# Side-chain recognition between a minibinder and a phage tail assembly chaperone-like protein

The target is a phage tail assembly chaperone-like domain-containing protein from Betaproteobacteria.

Target sequence: MKMFYSKSKCGFYNREIHGDNIPADAIEITHDEHAALLAGQSAGQRIEADEHGHPVLCDAPAPDDDALADAARARRDALITATDYLLMPDYPISAAQLAEVRAYRQALRDLPLQPGFPIHIDWPQ

Starting minibinder: RKILLVTVKKDNTATAYLYDDDNPSPADNFKVVFGEDNGIPYVLIADLSEEYPSQSVAIPEGSDYAIYIDLSGKYRIYRERIR

Computed backbone of the complex, before any changes:
């Protein structure tokens, strides 16, 4: 797949996918250049434009904590909701099982209190 | 805050969800295209509405991945191995 990179849009483009909507400032990057960028990304680096509009690898800063926190809270809320049926008054569940469900739900609510949150999360099971 | 979550599986299938202030919806305007350059597999995550930039993300073989893209900021990408 032939790739183009646009500094103005901070993105990668391909004519088969984007057609004529490739930004005017986009430059073609070779397969070797694209593969090197992907390898660096896999090693934890980020891809940014240099002053000439070429994509280059940069050392990764710490992850964006706010974005990771938002994703974690969305996942947590889904996991809590998946257990709501176990708490219905008529659901046939033992006292011991109910205590386990409540502890699981509480551990999920307490995710933001973990010392590593949101970078390093011990997800309750 | 807008987060794009793309889940990529080993069988080269993908799903995309848009989280707008933690409210998920299917990301129907995004297309996930699989490719490989010099033996390195990747996805091109393209916004067909052209509101957001397209991103190229490596997906090393043998695993499923969750890819988070912060659409409200500098389009930072977080890739997490699921299994």
């Amino acid at each position: 797949m032939k790739m183009f990179y646009s500094k103005s849009k901070c993105g990668f483009y391909n004519r088969e996918i984007h057609g004529d909507n490739i930004p005017a400032d986009a430059i073609e990057i070779t397969h070797d250049e694209h593969a090197a960028l992907l390898a660096g990304q896999s090693a934890g680096q980020r891809i940014e434009a240099d002053e000439h509009g070429h994509p280059v690898l940069c050392d990764a800063p710490a992850p964006d904590d706010d974005a990771l926190a938002d994703a974690a809270r969305a996942r947590r809320d889904a996991l809590i909701t998946a257990t709501d049926y176990l708490l219905m008054p008529d659901y046939p569940i033992s006292a011991a099982q109910l205590a386990e469900v409540r502890a699981y739900r509480q551990a999920l609510r307490d995710l933001p209190l973990q010392p590593g949150f949101p970078i390093h999360i011990d997800w309750p099971q | 805050r807008k987060i794009l979550l793309v889940t990529v599986k080993k069988d080269n299938t993908a799903t995309a969800y848009l989280y707008d202030d933690d409210n998920p919806s299917p990301a129907d305007n995004f297309k996930v295209v699989f490719g490989e350059d010099n033996g390195i597999p990747y996805v091109l995550i393209a916004d067909l509405s052209e509101e957001y930039p397209s991103q190229s993300v490596a997906i090393p073989e043998g695993s499923d991945y969750a890819i988070y893209i912060d659409l409200s900021g500098k389009y930072r990408i977080y890739r997490e191995r699921i299994r």

All structures and binding effects described here are computed, and none has been measured.

## Outer strands and the central patch

The first step, T7I+R79V, is a predicted gain over the starting design. On binder strand 7, R79 lies against target S42 and hydrogen-bonds to it, whereas valine finds no lasting partner. Position 7, on strand 1, has no steady contact either way. Binder L44 newly touches target M1, but the contacts do not clearly explain the gain. Both mutations are kept in the incumbent, the best design so far and the basis of each new step.

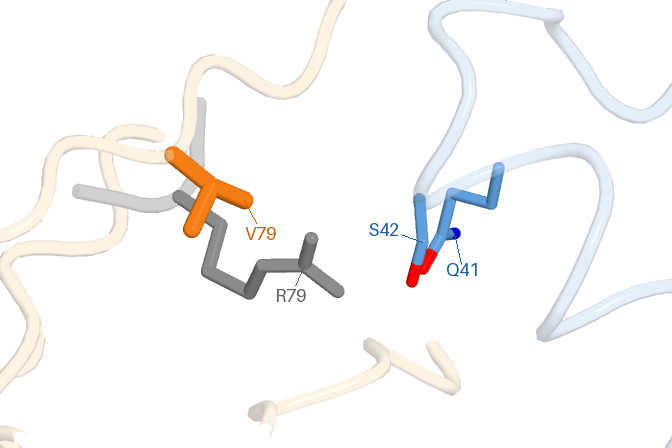
R79V near target Q41 and S42, with the old side chain in gray, the new one in orange and target residues in blue. Each close-up shows one of several predicted models, with close polar atoms joined by dashes; the text follows the consensus of the predictions, so the two can differ.

N38Y leaves predicted affinity about where it was. In this binder loop, both side chains hydrogen-bond to target D32 and rest against A35. The ring adds packing against D32 to no evident benefit, and the incumbent keeps asparagine.

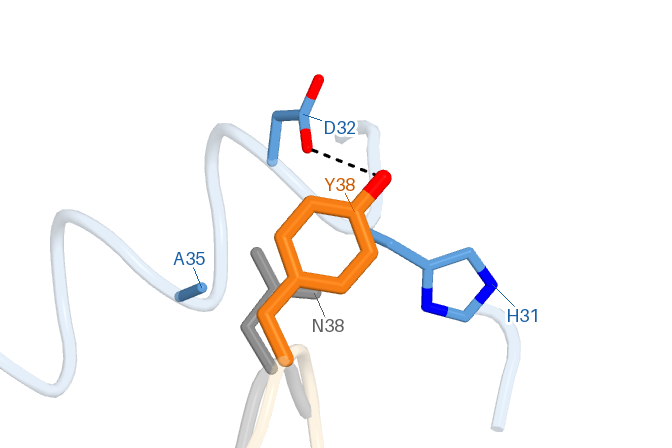
N38Y beside target H31, D32 and A35.

P24D+V33I+L44F ranks higher and becomes the incumbent. On binder strand 4, leucine touches target M1, M3 and F12, while phenylalanine reaches M3, F12, Y13, N14, I17 and H18. A broad ring plausibly suits this largely aromatic and nonpolar patch, though its effect is not isolated. On strand 3, I33 keeps valine's contact with target I17 but loses M1, and the new loop residue D24 brings a like charge near target D77. Binder Y19, A46 and P53 also gain contacts with target R73, I17 and G11, respectively.

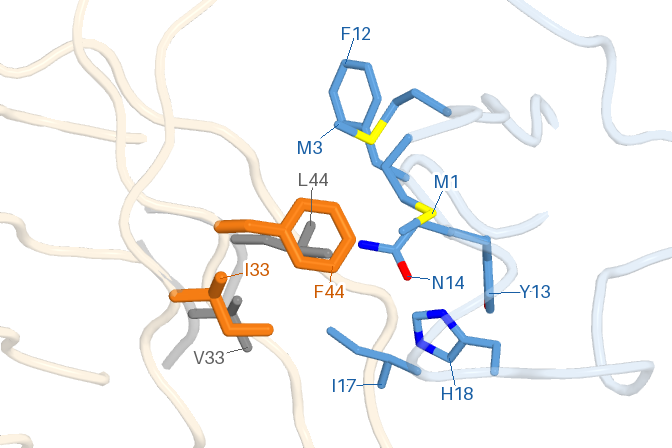
L44F and V33I among target M1, M3, F12, Y13, N14, I17 and H18.

## The rim of the interface

With E50K+R76K, predicted affinity decreases, and the incumbent stands. Binder loop position 50 touches target N21 with either charge. On strand 7, R76 lies against target R46 and P61 and hydrogen-bonds to the P61 backbone, none of which lysine maintains. Losing these contacts may outweigh any relief from repulsion by R46, although the charge reversal at 50 could also contribute.

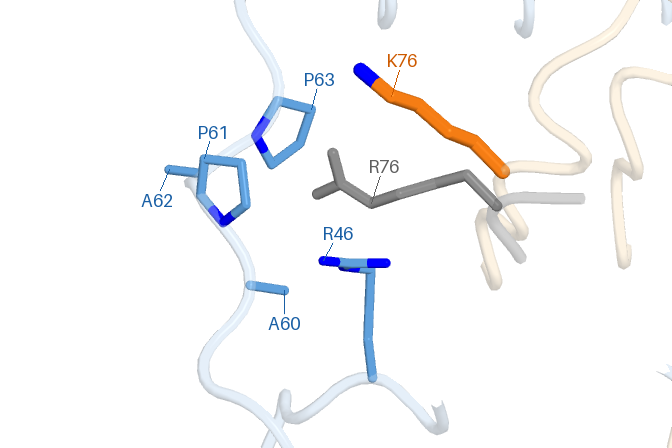
R76K with target R46, A60, P61, A62 and P63.

I3L gives a poorer predicted binder and is dropped. Both isomers touch target D70 from strand 1, so the local contacts offer little explanation. Elsewhere, binder Y19 loses contact with target R73.

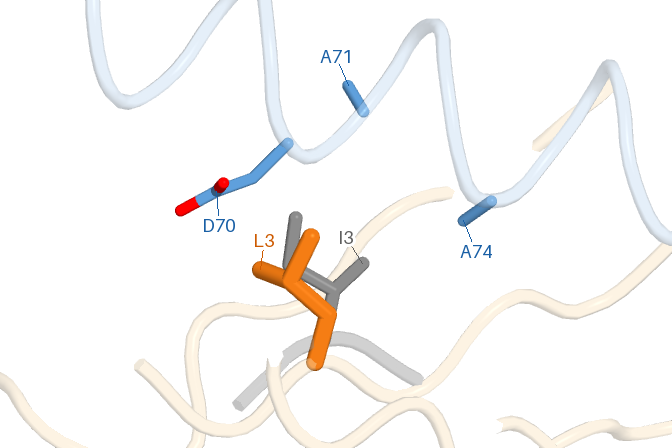
I3L near target D70, A71 and A74.

## Along the target helix from H31 to S42

A58R+Y75R is strongly disfavored by the calculation. On binder strand 5, A58 sits against target L38 while its backbone hydrogen-bonds to Q41; arginine keeps the packing but loses the bond. On strand 7, R75 only grazes target C10, where tyrosine made steady contact. Binder I40 also parts from target A39, which suggests crowding along the helix. Neither mutation is kept.

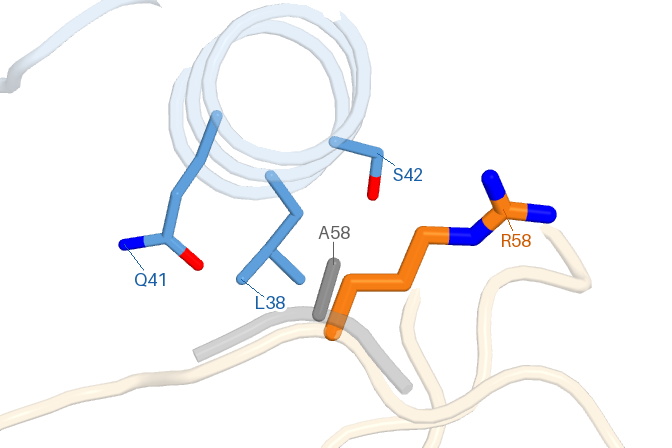
A58R beside target L38, Q41 and S42.

D37S brings a large predicted loss and is discarded. From strand 3, aspartate hydrogen-bonds to target H31 and H34 and lies against H31 and A35. Serine still bonds to H34, but it bonds to H31 through that residue's backbone and no longer packs against it. The shorter side chain may lack the reach to engage both histidines well.

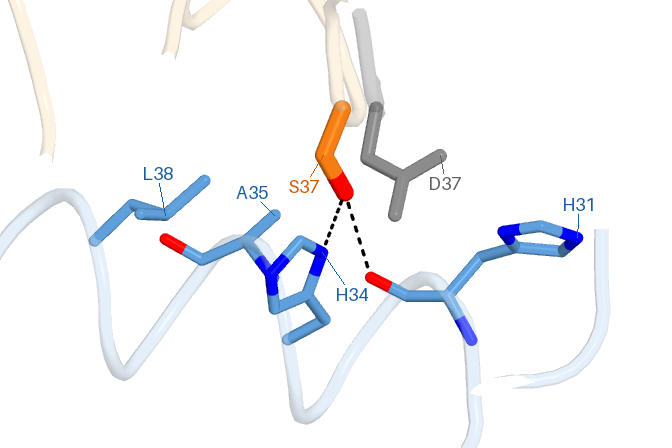
D37S with target H31, H34, A35 and L38.

S49D+S56T ranks lower than the incumbent. Binder loop position 49 has no steady partner before or after. On strand 5, threonine reproduces serine's packing against target F12 and H34 and its hydrogen bonds to H34 and Q41. The contacts do not reveal whether the added methyl group or the new charge is responsible.

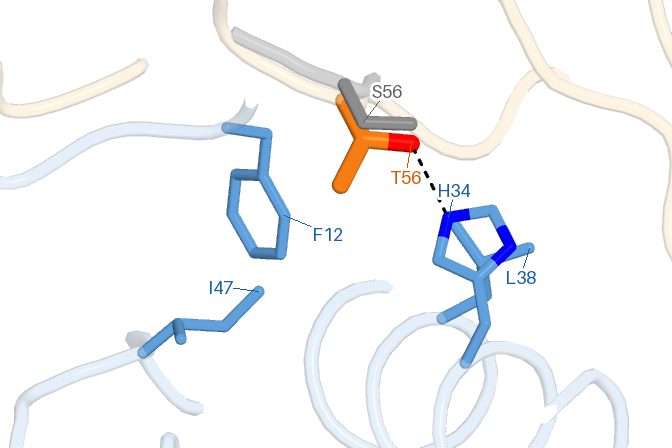
S56T among target F12, H34, L38 and I47.

With A58M, predicted affinity decreases sharply, so alanine stays. Methionine preserves the contact with target L38 and the backbone bond to Q41, and even reaches S42. Yet binder I40 again separates from target A39, as does binder Y19 from target R73. Both long side chains tried at 58 share these losses, suggesting that a small residue lets the sheet sit closer to the helix.

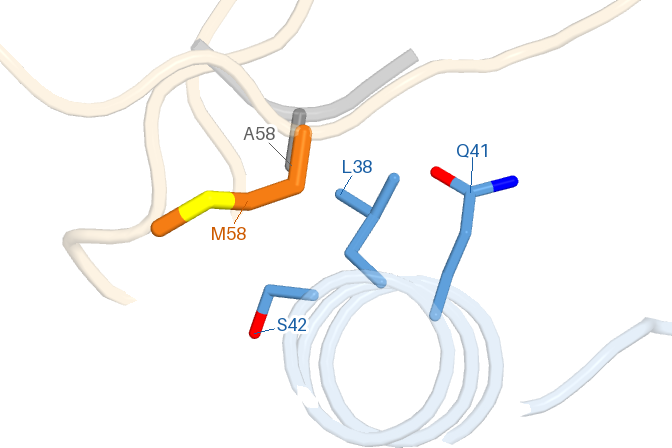
A58M beside target L38, Q41 and S42.

## The target's C-terminal helix and the paired strands

L5F+Y17R is a predicted loss and is set aside. On strand 1, phenylalanine keeps leucine's contact with target R75 and adds A78. On strand 2, arginine gives up tyrosine's packing against A78 and finds no replacement. Losing that ring may be the cost, but the two effects cannot be separated.

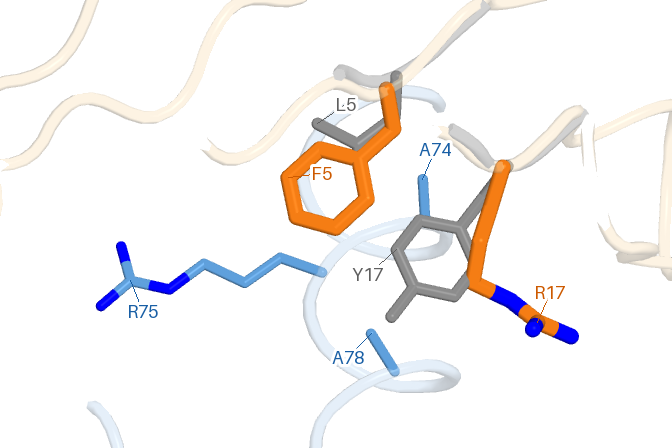
L5F and Y17R near target A74, R75 and A78.

S54F ranks far lower. On binder strand 5, serine pairs backbone to backbone with target F12 and hydrogen-bonds to H18. Phenylalanine retains the pairing but, lacking a hydroxyl, merely rests against H18. Binder A46 and P53 lose their contacts with target I17 and Y13, so both added bulk and the missing bond may matter. The incumbent keeps serine.

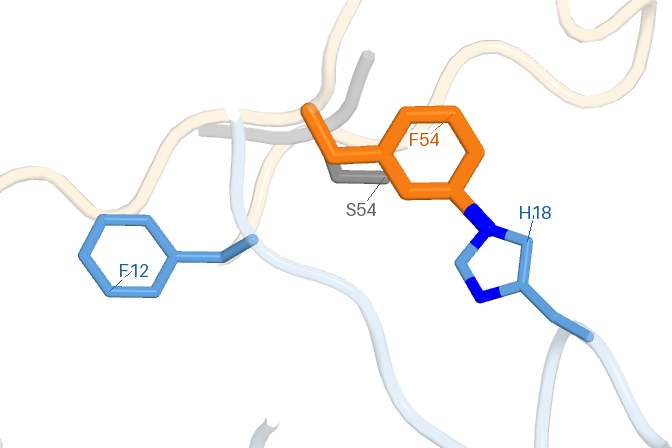
S54F with target F12 and H18.

Y78L is favored by the calculation and joins the incumbent. On strand 7, tyrosine packs against target P63, whereas leucine only brushes P63, L68 and A71. A smaller aliphatic group may fit more easily where the target's loop enters its helix, though the lighter contacts do not themselves explain the gain.

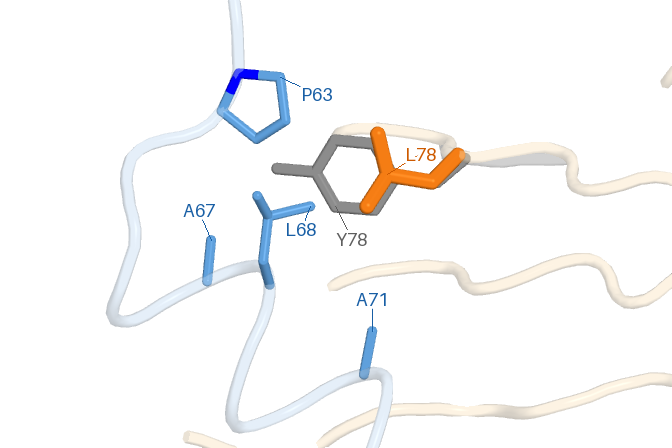
Y78L near target P63, A67, L68 and A71.

## Across the binder's sheet

L5F+I40R+Y68F makes a much poorer predicted binder and is not kept. Binder F5 again adds target A78, and F68 on strand 6 touches target A71 and R75 as tyrosine did. On strand 4, R40 meets the same target residues as isoleucine: A35, L38 and A39. Placing a charge against this nonpolar surface is a plausible penalty, although the other mutations may share the blame.

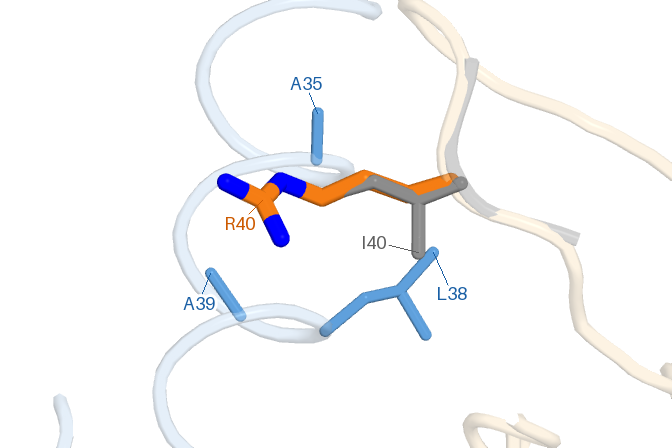
I40R against target A35, L38 and A39.

For S54V+R76L+I82V, the predicted loss is large, and the incumbent stands. Binder V54 keeps the backbone pairing with target F12 but, like phenylalanine, loses the bond to H18. Binder L76 trades arginine's contacts with target P61 and P63 for A67 and A71, while shortening loop residue 82 removes its contact with target R75. The whole binder also shifts on the target, making individual effects hard to assign.

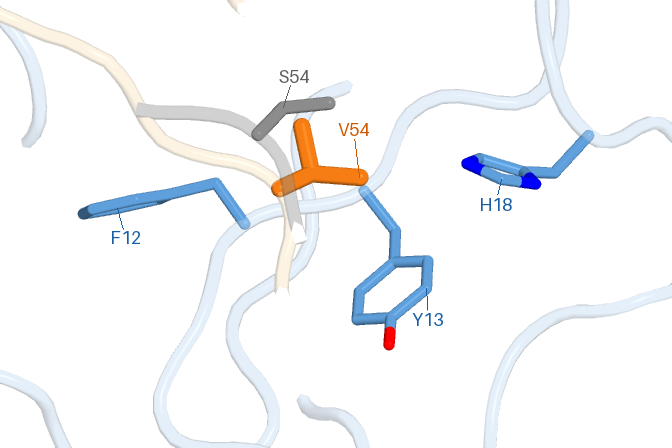
S54V with target F12, Y13 and H18.

I3L, now tried on the incumbent carrying L78, again ranks lower. Contact with target D70 persists, and binder L5 and Y19 gain interactions with target A74. However, binder R1 loses target A67 and binder Y19 loses target R73. The change in branching may subtly alter how the sheet rests on this helix.

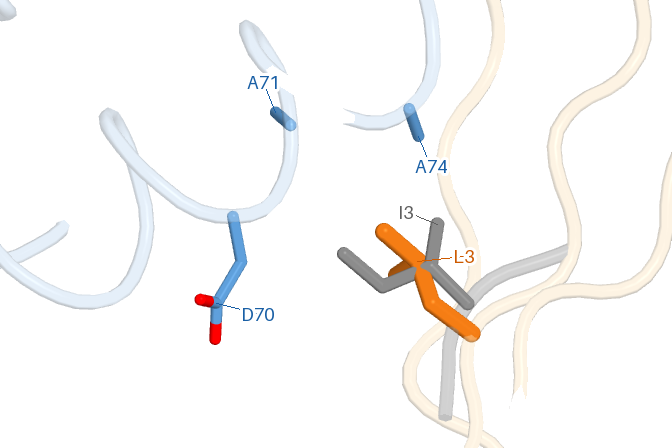
I3L beside target D70, A71 and A74.

The calculation strongly disfavors I3W+I40M+Y75E. Tryptophan at binder position 3 scarcely reaches target D70, methionine at 40 keeps target L38 and A39 but loses A35, and glutamate at 75 gives up target C10. Packing thins at every mutated site, so the cost may be shared, and none of the mutations is retained.

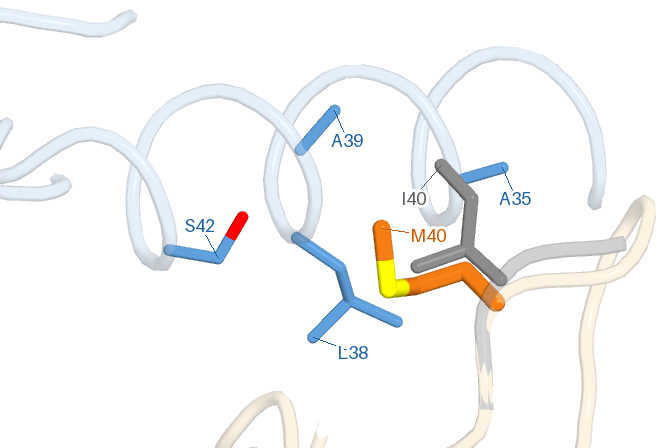
I40M with target A35, L38, A39 and S42.

A46S decreases predicted affinity and is dropped. Both side chains touch target I17 from strand 4. A hydroxyl probably suits this hydrocarbon neighbor less well, since it gains no hydrogen bond to the target in return for shedding water.

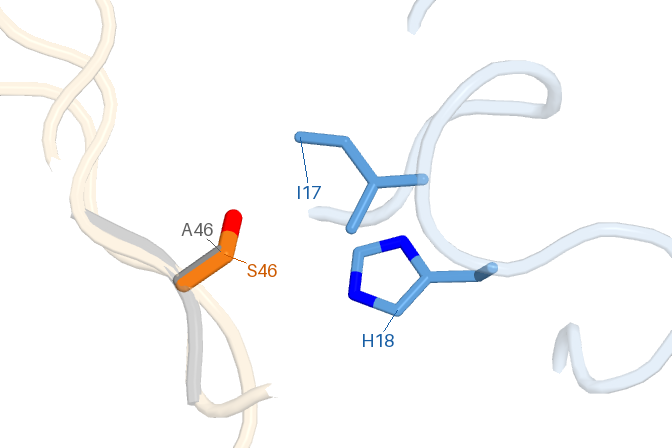
A46S near target I17 and H18.

D37Q ranks about level with the incumbent, which keeps aspartate. Glutamine loses the hydrogen bond to target H31 but retains the one to H34, and lies against H31, H34 and A35. Compared with the serine result, this suggests that a polar group with enough reach matters more here than negative charge.

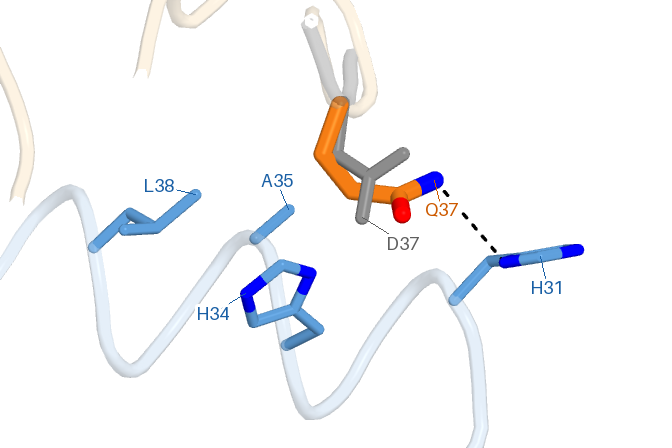
D37Q with target H31, H34, A35 and L38.

## The assembled interface

The best design overall carries T7I+P24D+V33I+L44F+Y78L+R79V and is a far better predicted binder than the starting design, with a confidently modelled interface.

Final sequence: RKILLVIVKKDNTATAYLYDDDNDSPADNFKVIFGEDNGIPYVFIADLSEEYPSQSVAIPEGSDYAIYIDLSGKYRILVERIR

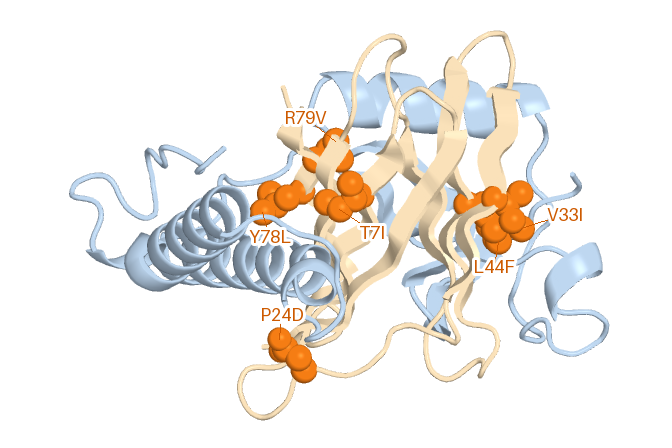
The final complex, with the target in pale blue, the binder in pale orange and side chains that differ from the start as orange spheres.

The predictions favor a binder sheet with nonpolar side chains over the target patch around M3, F12 and I17: an aromatic ring at 44, supported by I33 and A46, although F44 and I33 were tested only in combination. Beside them, binder position 54 favors serine, which pairs with the backbone of target F12 and hydrogen-bonds to H18.

Along the target helix from H31 to S42, the preferred binder residues are aspartate or glutamine at 37, alanine at 58 and, on evidence from combined mutations, isoleucine at 40 and serine at 56. Position 38 accepts asparagine or tyrosine. Toward the target's C-terminal helix, the calculation prefers isoleucine at binder position 3 and leucine at 78, and designs that replace binder Y17, Y75 or R76 alongside other residues all rank lower.

The predictions argue against bulk at binder positions 54 and 58, a shortened side chain at 37, a hydroxyl at 46 and probably a charge at 40. They favor a close match of size and polarity at each site over simply touching more of the target.